# Editing a minibinder against a thioredoxin-like protein

The target is a thioredoxin-like fold domain-containing protein from Pseudomonadota.

Target sequence: MYAEKMNDKTMKLTLIGTGEPLLRLQKRLGCAATELGVTLQLDIEKDPGAVGLRYEQTPAVLAQGRCIVIGLPRTEEIVALLHALPETKAGAQE

Starting binder: NPNPSPRREEAIRRALINLRRMFHQLKRNGEATLENLRILLDELREFEEEAARRGFRSREIRELIREIREELREAIREAEKRERHSQ

Every structure and outcome here is a computational prediction, not a laboratory measurement.

## R7Q

Problem: What happens when binder Arg7, in helix 1, becomes neutral glutamine?

Solution: Predicted binding is about the same, so the starting binder remains the working design. Arg7 rests against target Met6 and Gly37, while Gln7 keeps only Gly37. The Met6 contact appears dispensable.

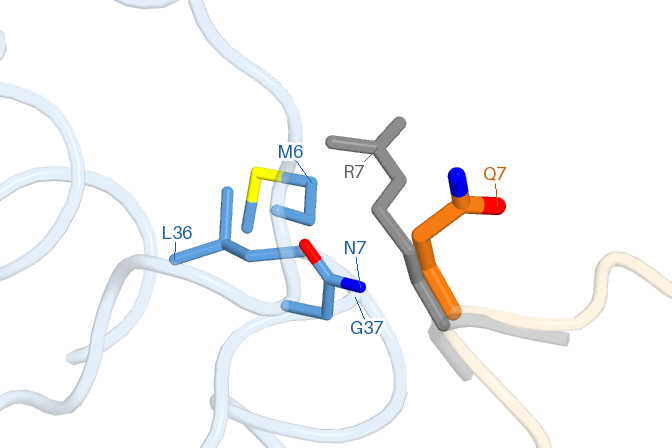
R7Q near target Met6 and Gly37, with the old side chain gray, the new one orange and target residues blue. Here and below, any dashes link polar atoms that lie close in one sampled model; only those that persist from model to model count as bonds in the text.

## R8S

Problem: How does a short serine fare in place of binder Arg8, in helix 1?

Solution: The variant underperforms badly in silico and is dropped. Arg8 lies against target Thr34 and hydrogen-bonds to the backbone of target Thr34 and Glu35. Serine probably cannot reach that far, and the binder has no reliable placement.

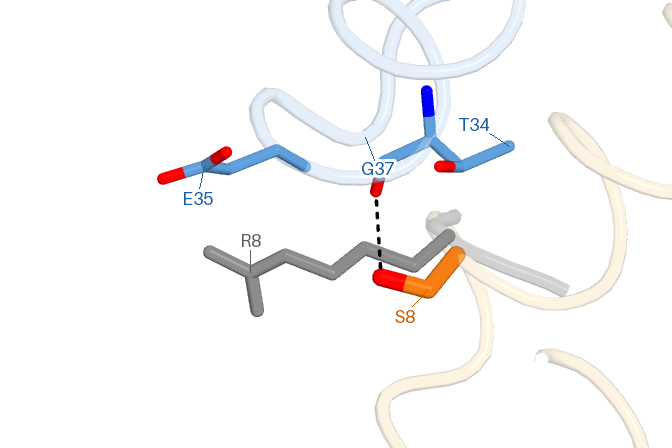
R8S beside target Thr34, Glu35 and Gly37.

## R14D

Problem: What follows from reversing the charge of binder Arg14, in helix 1?

Solution: A much weaker binder is expected, and the edit is discarded. Arg14 lies on Thr39 in a target strand, but with Asp14 the docking becomes uncertain. Aspartate may be too short, or its charge unwelcome.

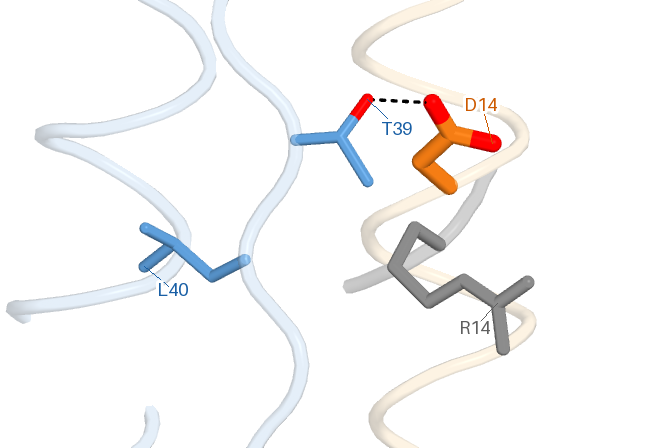
R14D beside target Thr39 and Leu40.

## N18V, L19Q and F56N

Problem: What do N18V and L19Q in helix 1 do together with F56N in a loop?

Solution: They give a far poorer predicted binder, and none is kept. Binder Asn18 sits against target Leu42, while binder Leu19 and Phe56 only graze target Gln26 and Thr34, respectively. The variant finds no dependable pose, and no single edit can be blamed.

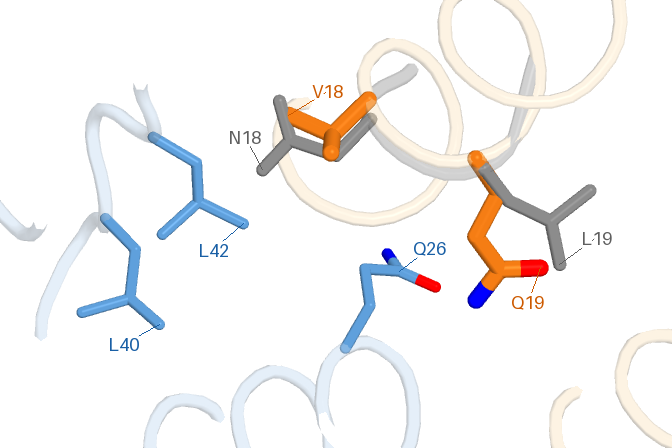
N18V and L19Q, overlaid on the earlier pose, near target Gln26, Leu40 and Leu42.

## N18Y

Problem: How does an aromatic tyrosine compare with binder Asn18?

Solution: It underperforms by a wide margin in silico, so Asn18 stays. The variant cannot be placed with confidence. The ring may be too bulky for the space beside target Leu42, which a compact polar side chain seems to suit.

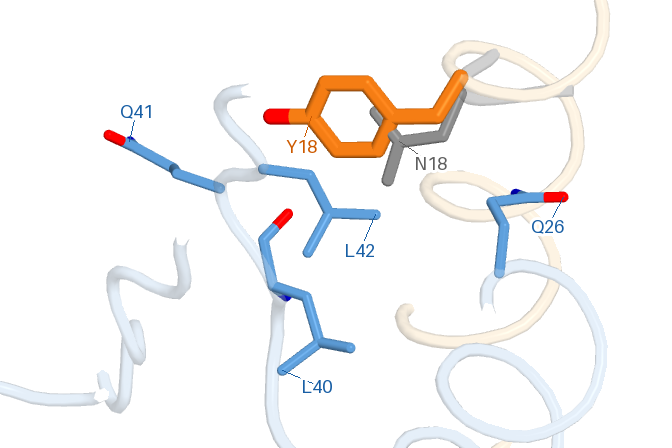
N18Y, overlaid on the earlier pose, near target Leu40, Gln41 and Leu42.

## E35G

Problem: What happens when binder Glu35, in helix 2, loses its side chain?

Solution: The variant outperforms in silico and becomes the working design. Binder Glu35 holds a negative charge close to target Glu20, whereas Gly35 makes no lasting contact. Relief of that repulsion probably explains the gain, which comes even though binder Ala15 loses contact with target Gly30.

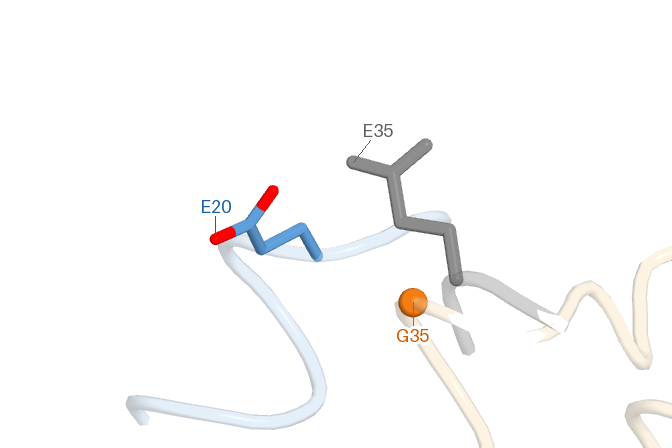
E35G near target Glu20.

## L19I

Problem: Does it matter if binder Leu19, in helix 1, becomes its isomer isoleucine?

Solution: The variant is a poorer predicted binder, so Leu19 stays. Both side chains merely brush target Gln26, and binder Glu43 even gains a hydrogen bond to that residue. These contacts do not explain the decline, though isoleucine's branch near the backbone may disturb helix packing.

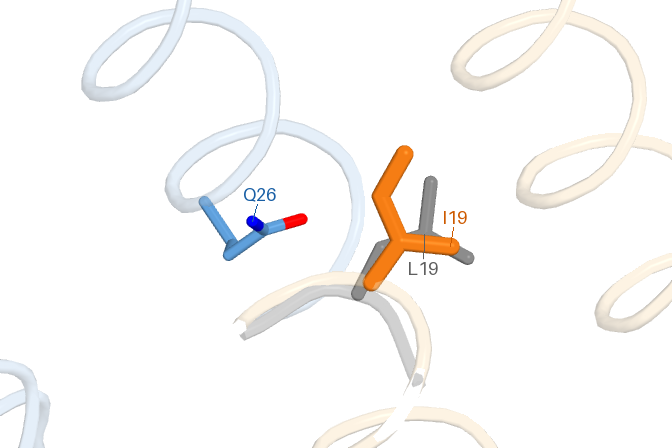
L19I beside target Gln26.

## E46Q

Problem: What is the effect of turning binder Glu46, in helix 2, into its neutral amide?

Solution: Expected binding is far weaker, and the edit is rejected. Glu46 forms a salt bridge with target Lys27, and without it the binder's position is uncertain. Since glutamine is nearly the same size, charge is probably what matters.

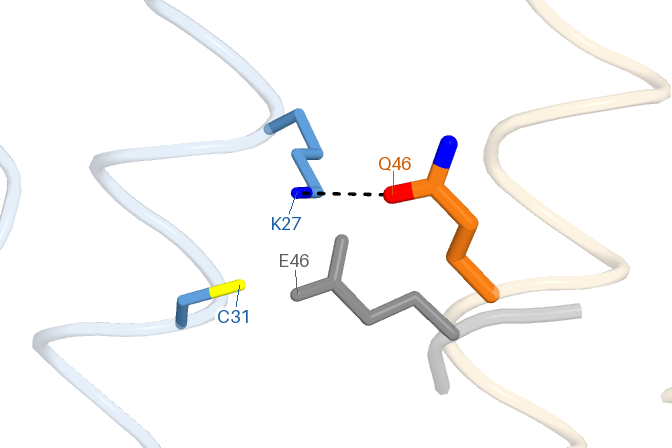
E46Q near target Lys27 and Cys31.

## E10R

Problem: What happens when binder Glu10, in helix 1, switches from negative to positive?

Solution: A much stronger binder is expected, and Arg10 joins Gly35 in the working design. Glu10 only skims target Thr39, while Arg10 also brushes target Asn7 and Asp8. Such light contacts hardly explain the gain, but a positive charge plausibly suits the acidic Asp8.

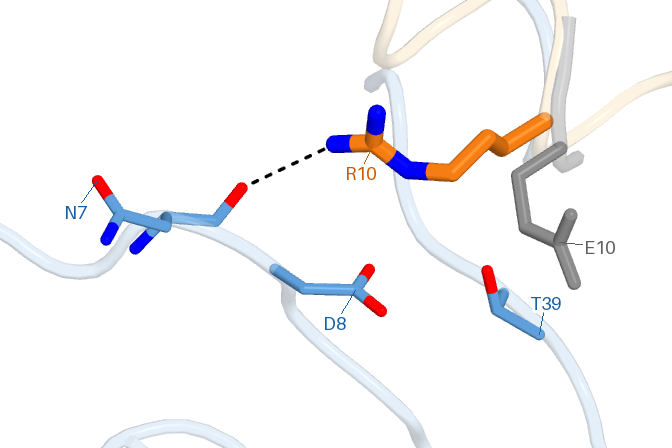
E10R near target Asn7, Asp8 and Thr39.

## E31P

Problem: How does proline fare in place of binder Glu31, in the loop between helices 1 and 2?

Solution: The variant is a much poorer predicted binder and is set aside. Its docking is unreliable, although Glu31 has no persistent target contact in the working design. Proline may distort the loop, and it rules out the salt bridge Glu31 makes with target Lys46 in the starting complex.

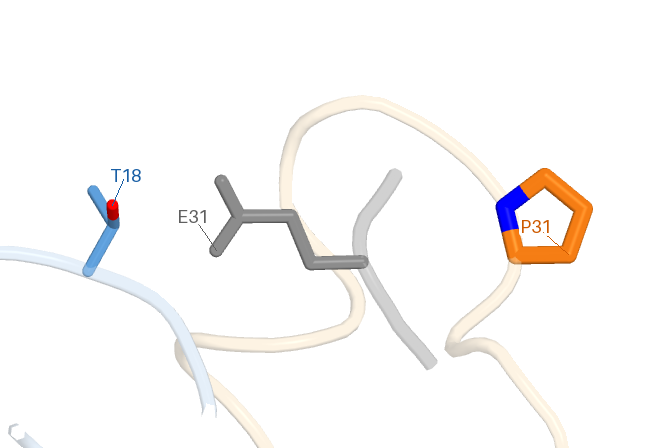
E31P, overlaid on the earlier pose, near target Thr18.

## R7E, L26Q and E43D

Problem: What comes of combining R7E and L26Q in helix 1 with E43D in helix 2?

Solution: The combination underperforms severely in silico and is dropped. In the working design, binder Arg7 meets target Gly37, binder Leu26 meets target Leu23, and binder Glu43 meets target Lys27. No convincing pose survives. Charge reversal, lost hydrophobic packing or shortened reach could each contribute.

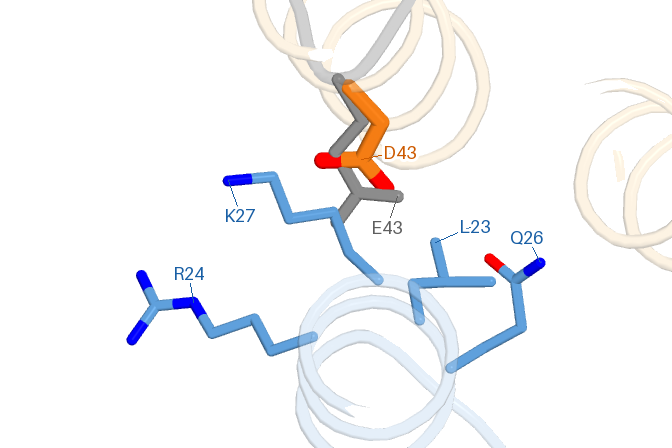
E43D, overlaid on the earlier pose, near target Leu23, Gln26 and Lys27.

## R7A, R14Q and L26I

Problem: How does the binder respond to R7A, R14Q and L26I, all in helix 1?

Solution: The result is a better predicted binder, and all three edits enter the working design. Binder Ala7 keeps the contact with target Gly37. Binder Gln14 holds target Thr39 but gives up the contact Arg14 now has with target Leu40. Binder Ile26 touches target Leu23 more lightly than Leu26 does, and binder Arg21 loses a hydrogen bond to the target's Leu42 backbone.

These losses do not explain the gain, and no edit can be credited alone. In this combination, though, position 14 needs no positive charge.

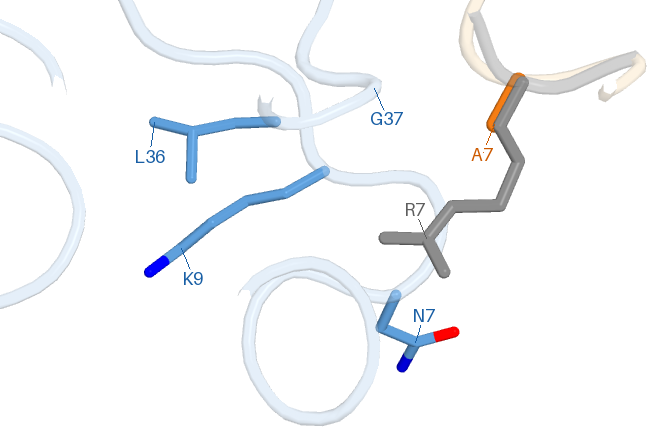
R7A near target Asn7, Leu36 and Gly37.

## A7K

Problem: What does restoring a positive charge at binder position 7 do?

Solution: The variant ties in silico, so Ala7 stays. Lys7 rests on target Gly37 as alanine does. Binder Arg21 gains a salt bridge with target Asp43, while binder Arg10 loses the one it now has with target Asp8, and these shifts may cancel.

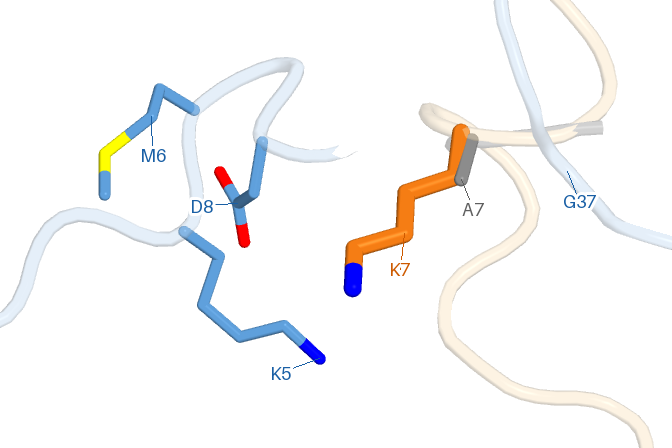
A7K near target Met6, Asp8 and Gly37.

## E50Y

Problem: What happens when tyrosine replaces binder Glu50, in helix 2?

Solution: The variant is expected to be a far weaker binder and is not kept. Glu50 has no regular target contact, while Tyr50 presses against target Thr34. Binder Arg8 loses its packing on Thr34, and binder Phe47 trades target Lys27 for Cys31. The ring seems to displace more useful contacts.

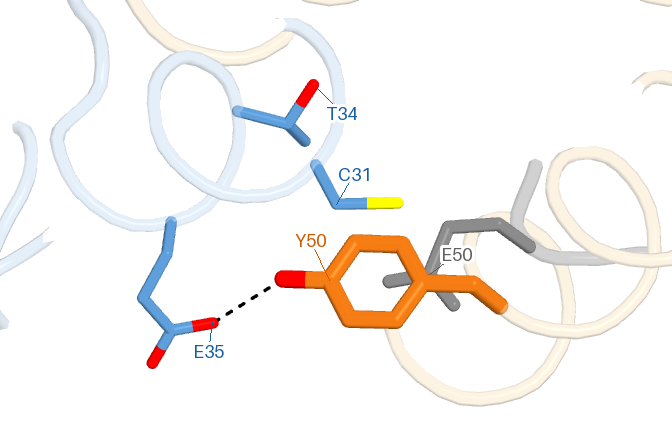
E50Y near target Cys31, Thr34 and Glu35.

## A15D

Problem: How does aspartate compare with binder Ala15, in helix 1?

Solution: It greatly underperforms in silico, so Ala15 remains. Both lie against target Gly30, and Asp15 adds a hydrogen bond to target Thr34. Binder Ala7 gains contact with target Asn7, while binder Met22 loses target Leu22. Burying a charge against the target helix probably costs more than the hydrogen bond repays.

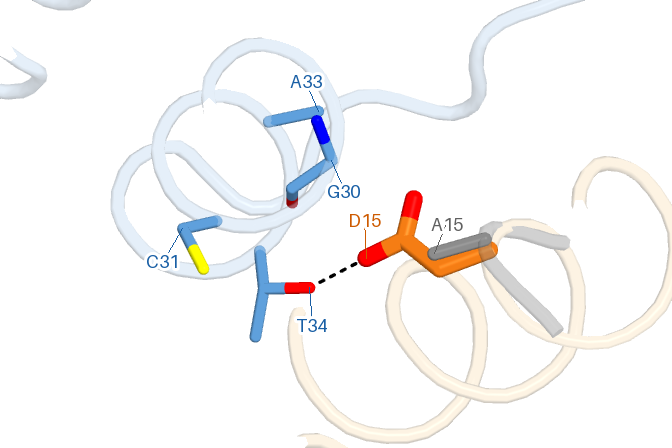
A15D beside target Gly30, Ala33 and Thr34.

## R62K

Problem: What changes when binder Arg62, in helix 3, becomes lysine?

Solution: Predicted binding is essentially unchanged, and Arg62 is retained. Neither side chain engages the target consistently, and the swap preserves the charge.

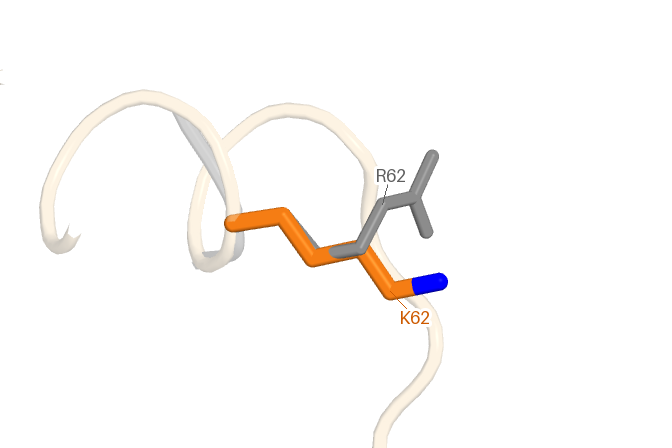
R62K, with no target residue close enough to be drawn.

## F47M

Problem: How does flexible methionine fare in place of binder Phe47, in helix 2?

Solution: The variant is a poorer predicted binder, so Phe47 stays. Its ring covers target Lys27 and Gly30, whereas Met47 only grazes Lys27. A broad, flat side chain seems better suited to the surface that glycine leaves open.

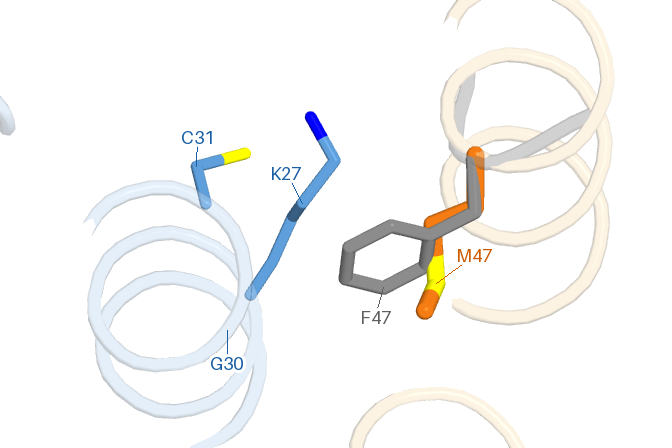
F47M near target Lys27, Gly30 and Cys31.

## What the target wants from a binder

The best design carries R7A, E10R, R14Q, L26I and E35G. It far outperforms the starting binder in silico, with a confidently predicted interface.

Final sequence: NPNPSPARERAIRQALINLRRMFHQIKRNGEATLGNLRILLDELREFEEEAARRGFRSREIRELIREIREELREAIREAEKRERHSQ

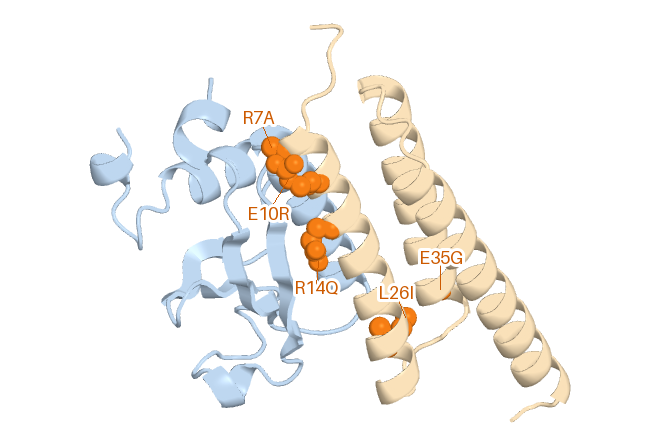
The final complex, with the target pale blue, the binder pale orange and side chains that differ from the start as orange spheres.

The predictions favor complementary charges: binder Glu46 against target Lys27, binder Arg10 near target Asp8, and no acid at binder position 35 beside target Glu20. They also favor a long hydrogen-bond donor, binder Arg8, reaching the backbone of target Thr34 and Glu35.

Target Gly30 appears to want a small, uncharged residue at binder position 15 and an aromatic ring at 47. Along the target strand, binder Gln14 rests on Thr39, and the compact Asn18 contacts Leu42 and hydrogen-bonds to the Leu40 backbone. Binder Met22, Ile39 and Leu40 form a hydrophobic patch on target Leu23, though no variant tests them.

Binder position 7 accepts several side chains, and 62 tolerates lysine. The predictions disfavor aspartate at binder positions 14 and 15, tyrosine at 18 and 50, isoleucine at 19 and proline at 31. An added contact is no guarantee of stronger predicted binding, especially when it displaces existing ones.